Redesigning a nanobody against a Spiroplasma acyl carrier protein

The target is an acyl carrier protein from an unclassified Spiroplasma: MNILKELKTLIDTENIRVRVKNITPTTKFAESGIDSLDLVNLAMAIESKHGITIDDATLLSLKEKSVQDFIDVIEKQVAAKNK

The starting binder is a nanobody: EVQLVESGGGLVQAGESLRLSCAASGSIHKDARVGWYRQPPGKQREGVAAIMSTSLIVYAESVKGRFAISKANAKNTVYLQMNSLRPEDTAVYYCKVYMMRLAYWGQGTQVTVSS

Here is the predicted structure of the unmutated complex.
């Protein structure tokens, strides 16, 4: 499972405009040009694909955090689902 | 199994207002996330506004202060009030409902804003 790759694919297919040349785990969403609505849309696509749920508060808090934080939330929810 | 039908689109002059409606064929769950998206001519679909499951509202920066999303759960309907319309708002507008880990999309309604 490579959430970073999935995120990059979704950014392209959802036509999300970014201000950075490369999305990396250290990229902060606030500096990337990905707005809160874009982040919600990315998360919902991943929720649907992996059959997971991310609560709204956690999801919206990611705006102030990094791509790695997003990956960590998703991986935690996937691990919890697979138990 | 939930079908969404948008209405209220049309041709308007810049600066005018339109109100879009999205009627659902079934109940919209109280925890649903609902939203509006648009596809400008020759471009891919982009997000406009959403109501989160906690009732928090998120807007694209380009529409903040001009558009207002709302919902009437008793009517299974989502609305988009669009004020101070600009030619760049010209697009097909789509309603989306996300519930039970499934996304439901409407077929779209055309909004054309002339200068």
């Amino acid at each position: 499972m490579n959430i970073l790759k999935e995120l990059k694919t979704l950014i392209d297919t959802e036509n999300i405009r970014v201000r950075v040349k490369n999305i990396t785990p250290t990229t902060k969403f606030a500096e990337s040009g990905i707005d809160s609505l874009d982040l919600v849309n990315l998360a919902m696509a991943i929720e649907s694909k992996h059959g997971i749920t991310i609560d709204d508060a956690t999801l919206l808090s990611l705006k102030e955090k990094s791509v790695q934080d997003f990956i960590d939330v998703i991986e935690k929810q996937v691990a919890a689902k697979n138990k | 199994e939930v079908q969404l039908v948008e209405s209220g689109g049309g041709l308007v002059q810049a600066g005018e207002s339109l109100r879009l409606s999205c009627a659902a064929s079934g109940s919209i769950h109280k925890d649903a996330r609902v939203g509006w998206y648009r596809q400008p001519p020759g471009k891919q679909r982009e997000g406009v506004a959403a109501i989160m499951s906690t009732s928090l509202i998120v807007y694209a920066e380009s529409v903040k202060g001009r558009f207002a999303i709302s919902k009437a759960n008793a009517k299974n309907t989502v609305y988009l009030q669009m004020n101070s319309l600009r030619p760049e708002d010209t697009a097909v507008y789509y309603c989306k409902v996300y519930m039970m880990r499934l996304a439901y999309w409407g077929q779209g309604t055309q909004v054309t804003v002339s200068s």

The site is mostly helical, with a hydrophobic stretch (target Leu37, Val40, Met44 and Leu60) beside the acidic Glu47 and Asp56. The nanobody meets it with all three CDR loops and part of its framework. Numbering is sequential along each chain, with no antibody scheme applied.

Every structure and binding outcome here is computed, not measured. Each variant is built on the current lead, the best design so far, and compared with it.

Q: Is swapping tyrosine 98 to valine, in CDR3, harmful or helpful to the complex?

A: Harmful, by prediction, so the starting design stays. Tyr98 rests against target Met44, and valine may be too short to fill that space. The variant yields no reliable pose, so its contacts are unknown.

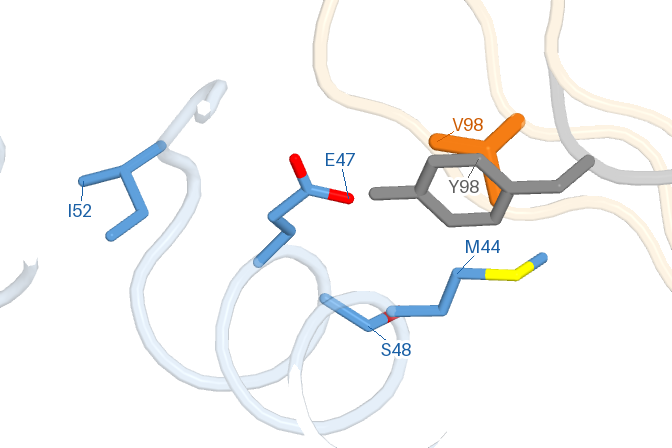
Tyrosine 98 (old side chain, gray) to valine (new, orange), with target Met44, Glu47, Ser48 and Ile52 in blue. Each close-up shows one of several predicted models, with close polar atoms joined by dashes; some don't hold up in repeat predictions, and the text doesn't count them.

Q: Does arginine 101 to tyrosine, in CDR3, affect binding?

A: It seems to: predicted binding improves, and this becomes the current lead. Both residues lie against target Gly51 and Ile52 and hydrogen-bond to target Thr53. Arginine's bond to the Gly51 backbone gives way to one from the binder's backbone to target Ser48. A ring may suit this uncharged loop better than a flexible, charged chain.

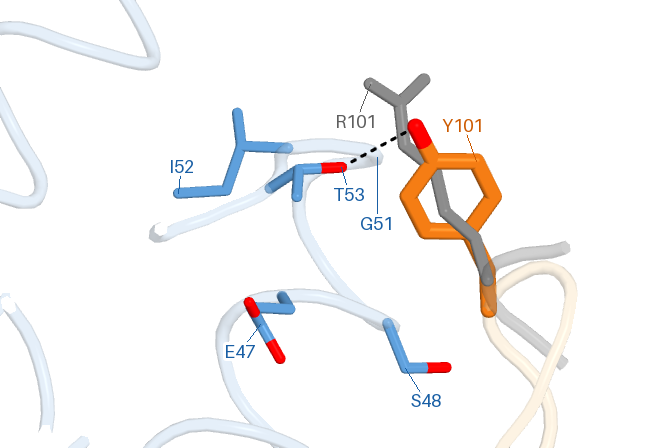
Arginine 101 to tyrosine, beside target Ser48, Gly51, Ile52 and Thr53.

Q: In which direction does methionine 52 to leucine, in CDR2, push binding?

A: Nowhere; predicted binding stays put, and the swap is set aside. Either hydrophobic side chain fits against target Val40, Asp56 and Leu60. Binder Lys96 loses a hydrogen bond to target Asn41 at little apparent cost.

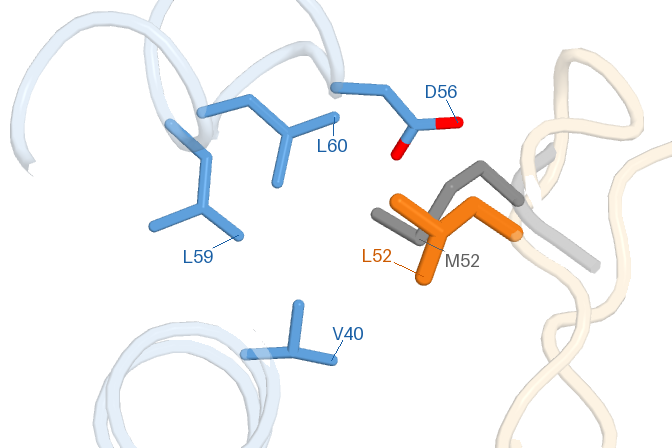
Methionine 52 to leucine, among target Val40, Asp56, Leu59 and Leu60.

Q: Does alanine 103 to leucine, in CDR3, harm or help?

A: It helps in the prediction, and is kept. Alanine has no lasting target contact, whereas leucine reaches target Met44 and Ala45, probably burying more hydrophobic surface. Binder Lys96 also gains a salt bridge to target Glu14, and framework Gln44 and Arg45 engage target Arg17 and Asn15, respectively. Binder Tyr101 loses its bond to target Thr53.

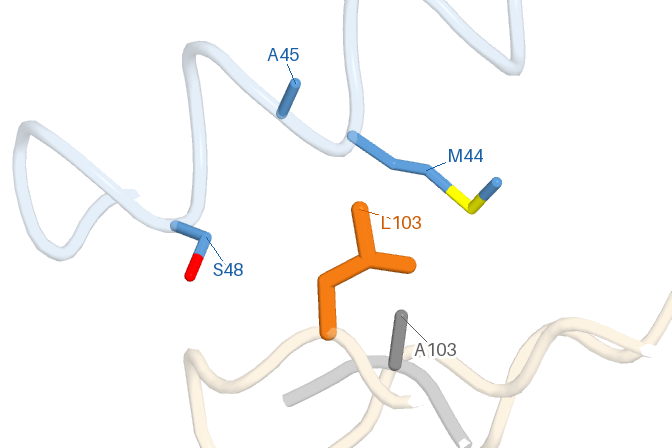
Alanine 103 to leucine, with target Met44, Ala45 and Ser48.

Q: Does arginine 33 to tryptophan, in CDR1, change how the nanobody binds?

A: Apparently so: modelled binding weakens, and arginine stays. Arg33 forms salt bridges with target Glu47 and Asp56 and a hydrogen bond to the backbone of target Ile54. Tryptophan loses these, keeps contact with target Met44 and adds Asn41, in a different pose. Both lost charge and added bulk could contribute.

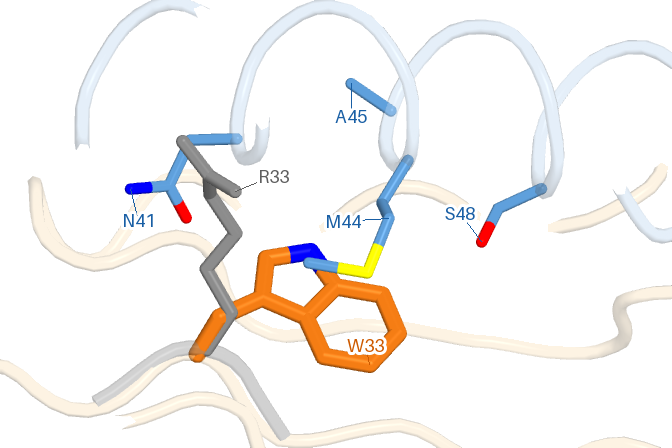
Arginine 33 to tryptophan, with the old binder overlaid on the new pose near target Asn41 and Met44.

Q: Which way does leucine 103 to tyrosine move binding?

A: Sharply downward in the prediction, so leucine remains. Tyrosine still covers target Met44 and Ala45, hydrogen-bonds to their backbones and reaches Ser48. However, the contacts with target Glu14, Asn15 and Arg17 that arrived with leucine disappear. The larger ring may gain locally while displacing the neighboring interface.

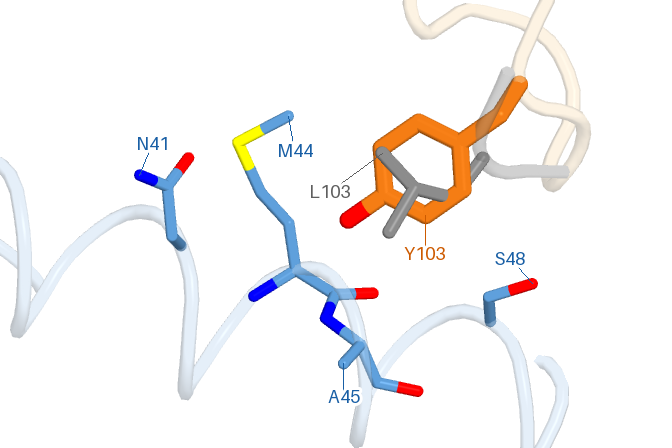
Leucine 103 to tyrosine, near target Asn41, Met44, Ala45 and Ser48.

Q: Is arginine 33 to lysine harmful or helpful?

A: Harmful, as modelled, and it is dropped. Lysine keeps the contact with target Met44 and the Glu47 salt bridge but loses the bonds to Asp56 and Ile54, plausibly because its amine cannot span partners as arginine's broad tip does. Despite new contacts elsewhere, the binder also loses links to target Glu14, Asn15 and Arg17.

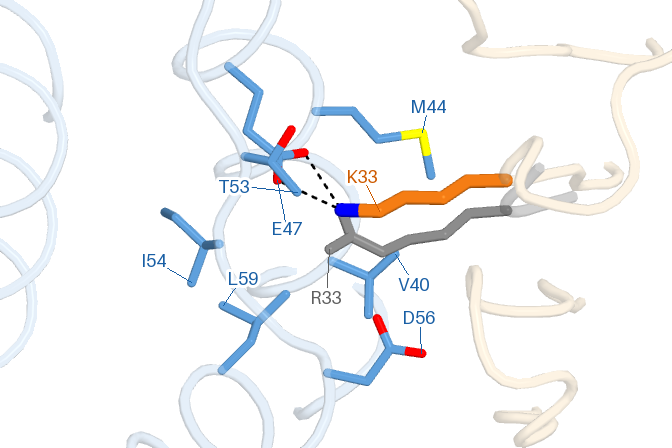
Arginine 33 to lysine, with target Met44, Glu47, Ile54 and Asp56.

Q: Do serine 53 to arginine, in CDR2, and leucine 102 to threonine, in CDR3, affect binding?

A: They seem to: computed binding improves, and both join the current lead. Binder Arg53 gives up serine's side-chain bond to target Asp56, keeps the backbone one and leans on target Thr53. Position 102 only grazes target Ser48 either way. Binder Tyr98 gains a bond to the target's Glu47 backbone, and Leu103 replaces Tyr101 in bonding to Ser48. Positive charge may suit this acidic area, but neither swap is tested alone.

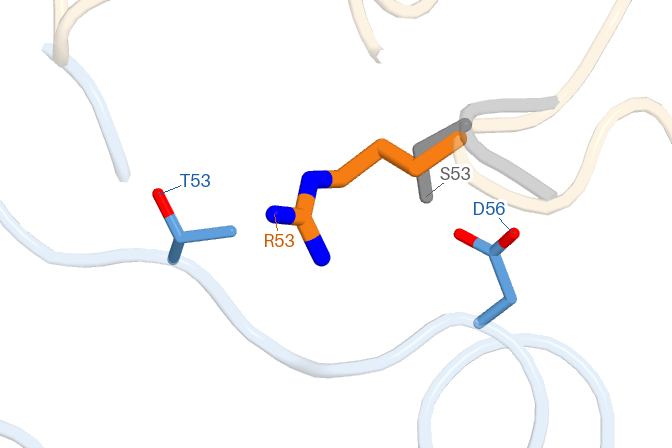
Serine 53 to arginine, beside target Thr53 and Asp56.

Q: In which direction do arginine 33 to isoleucine, methionine 52 to leucine and tyrosine 98 to leucine together push binding?

A: Upward, by prediction, and all three carry forward. Ile33 retains only the contact with target Met44, and Leu52 keeps methionine's partners. Leu98 covers target Met44, Glu47 and Ser48 without tyrosine's bonds to the target backbone. Binder Tyr101 and Leu103 gain contacts with Ser48, while framework Gln44 releases target Ile16 and Arg17.

Binder Arg53 now forms the salt bridge to target Glu47, which may explain why Arg33 has become replaceable. The credit belongs to the combination.

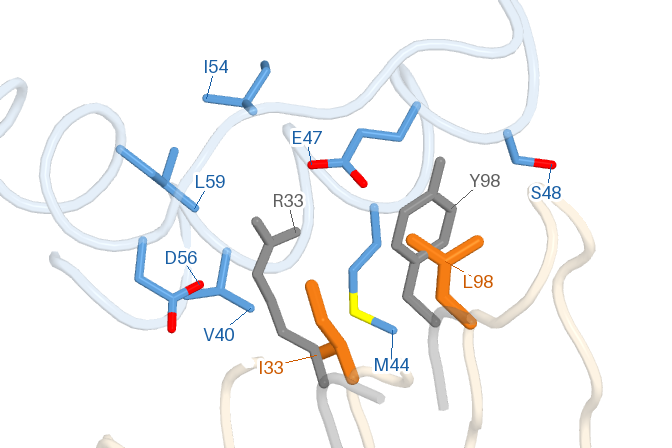
Tyrosine 98 to leucine and arginine 33 to isoleucine, around target Met44, Glu47, Ser48 and Asp56.

Q: Are isoleucine 28 to threonine, in CDR1, and threonine 102 to valine harmful or helpful?

A: Helpful, as computed, and both are kept. Position 28 has no stable target contact before or after, and 102 still just brushes target Ser48. Elsewhere, binder Leu56 regains contact with target Leu60, and Tyr101 its bond to target Thr53. The swapped residues' own contacts do not explain the gain.

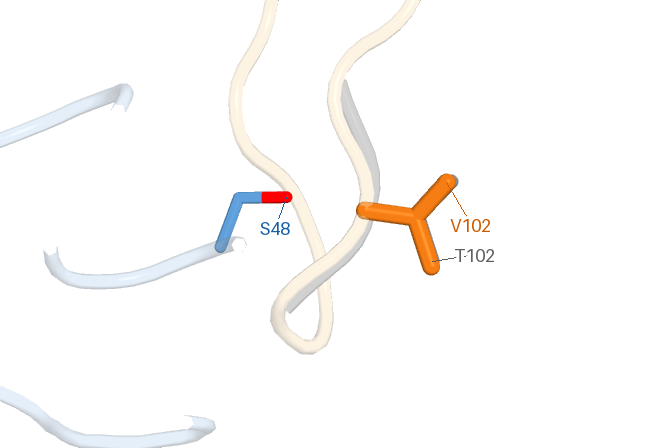
Threonine 102 to valine, next to target Ser48.

Q: Do serine 55 to glycine, in CDR2, and methionine 99 to valine, in CDR3, affect binding?

A: They don't appear to in the prediction, so neither is adopted. Position 55 skims target Asp56 with either residue, and 99 has no consistent target partner.

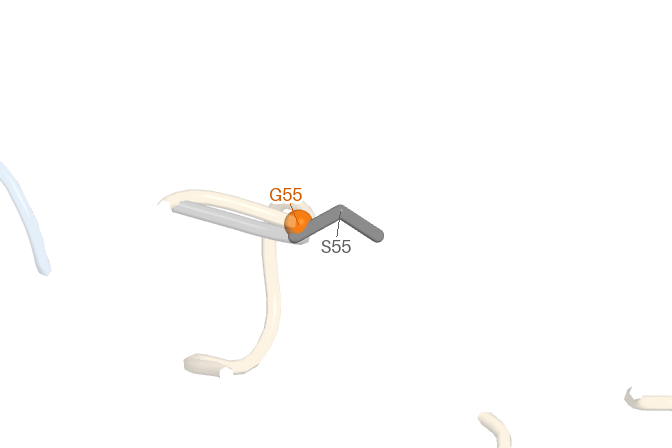
Serine 55 to glycine, with no target residue close enough to draw.

Q: Where does aspartate 31 to asparagine, in CDR1, push binding?

A: Nowhere much, as modelled, and the current lead stands. Neither residue steadily touches the target, so the charge here probably matters little.

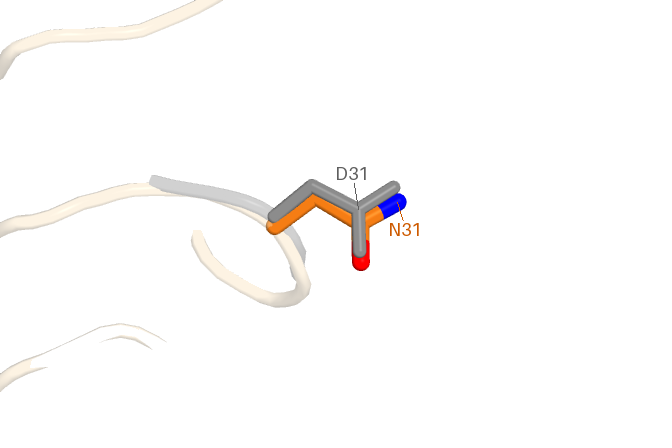
Aspartate 31 to asparagine, with no target residue in drawing range.

Q: Does tyrosine 101 to leucine harm or help the complex?

A: Neither; the prediction is roughly neutral, and tyrosine stays. Leucine preserves the backbone bond to target Ser48 and the contact with Gly51, but loses target Ile52 and Thr53. The ring and its hydroxyl therefore look dispensable, and an uncharged side chain of reasonable size may be enough.

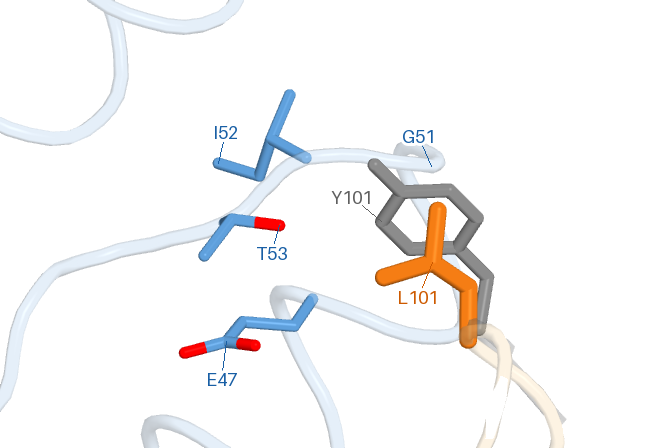
Tyrosine 101 to leucine, with target Glu47, Gly51, Ile52 and Thr53.

Q: Do tyrosine 101 to valine and leucine 103 to lysine alter binding?

A: They seem to: predicted binding weakens greatly, and both are dropped. Val101 holds target Ser48 and Gly51, trading Ile52 and Thr53 for Glu47. Lys103 loses leucine's hold on target Met44 and only skirts Glu14, Ala45 and Ser48. Binder Lys96 also loses its salt bridge to Glu14. Putting a charge at a hydrophobic contact is a plausible cause, though valine may share the blame.

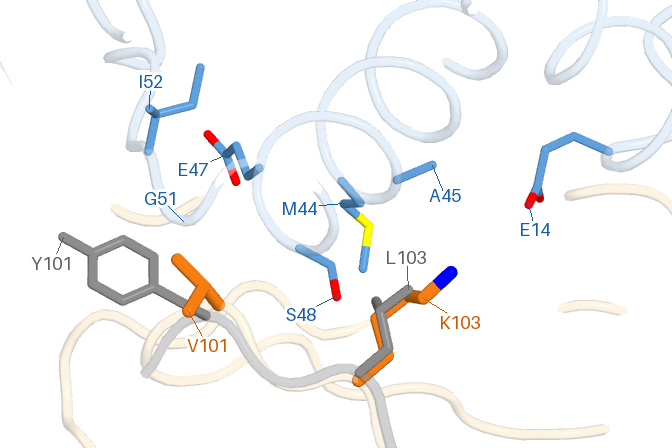
Tyrosine 101 to valine and leucine 103 to lysine, with target Glu14, Met44, Ser48 and Gly51.

Q: Which way do histidine 29 to leucine, in CDR1, and serine 55 to glycine move binding?

A: Neither way; computed binding holds about level, and the current lead is unchanged. Position 29 never settles against the target, and 55 remains marginal to target Asp56.

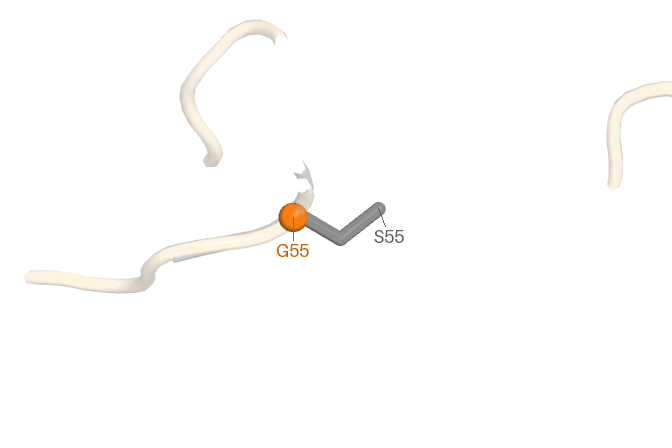
The serine 55 to glycine swap of this pair, with no target residue near enough to show.

Q: Is serine 55 to glycine alone harmful or helpful?

A: Neither, by prediction, so serine stays. Both residues make only glancing contact with target Asp56, suggesting that the hydroxyl adds little.

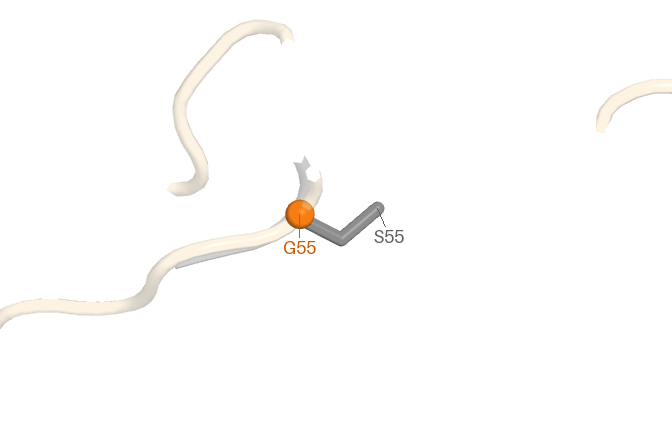
Serine 55 to glycine alone, with no target residue close enough to appear.

The best design overall carries Thr28, Ile33, Leu52, Arg53, Leu98, Tyr101, Val102 and Leu103. It is predicted to bind far better than the start, with a confidently modelled interface.

Its sequence is: EVQLVESGGGLVQAGESLRLSCAASGSTHKDAIVGWYRQPPGKQREGVAAILRTSLIVYAESVKGRFAISKANAKNTVYLQMNSLRPEDTAVYYCKVLMMYVLYWGQGTQVTVSS

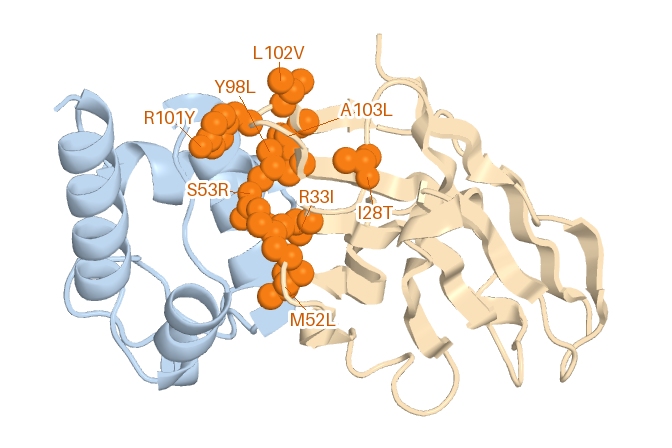
The final complex, with the target pale blue, the binder pale orange and side chains changed from the start as orange spheres.

What does this target want from a binder? The predictions favor medium-sized hydrophobic side chains around target Met44, supplied by binder Ile33, Leu98 and Leu103. Nearby, binder Leu52 (methionine does about as well), Leu56 and Val58 cover target Val40, Leu60 and Leu37. At binder position 101, either tyrosine or leucine suits the target's Gly51 loop.

They also favor partners for the surrounding polar groups: binder Arg53 for target Glu47, binder Lys96 for target Glu14, binder Thr54 and the CDR2 backbone for target Asp56, and framework Tyr37 for target Asn41.

The predictions argue against valine at 98, tyrosine at 103, and Lys103 paired with Val101. Tryptophan and lysine both fall short of arginine at 33, and isoleucine succeeds there in a combination where another arginine reaches target Glu47. Be wary, too, of swaps that break the salt bridge to target Glu14, a loss that repeatedly accompanies weaker predicted binding.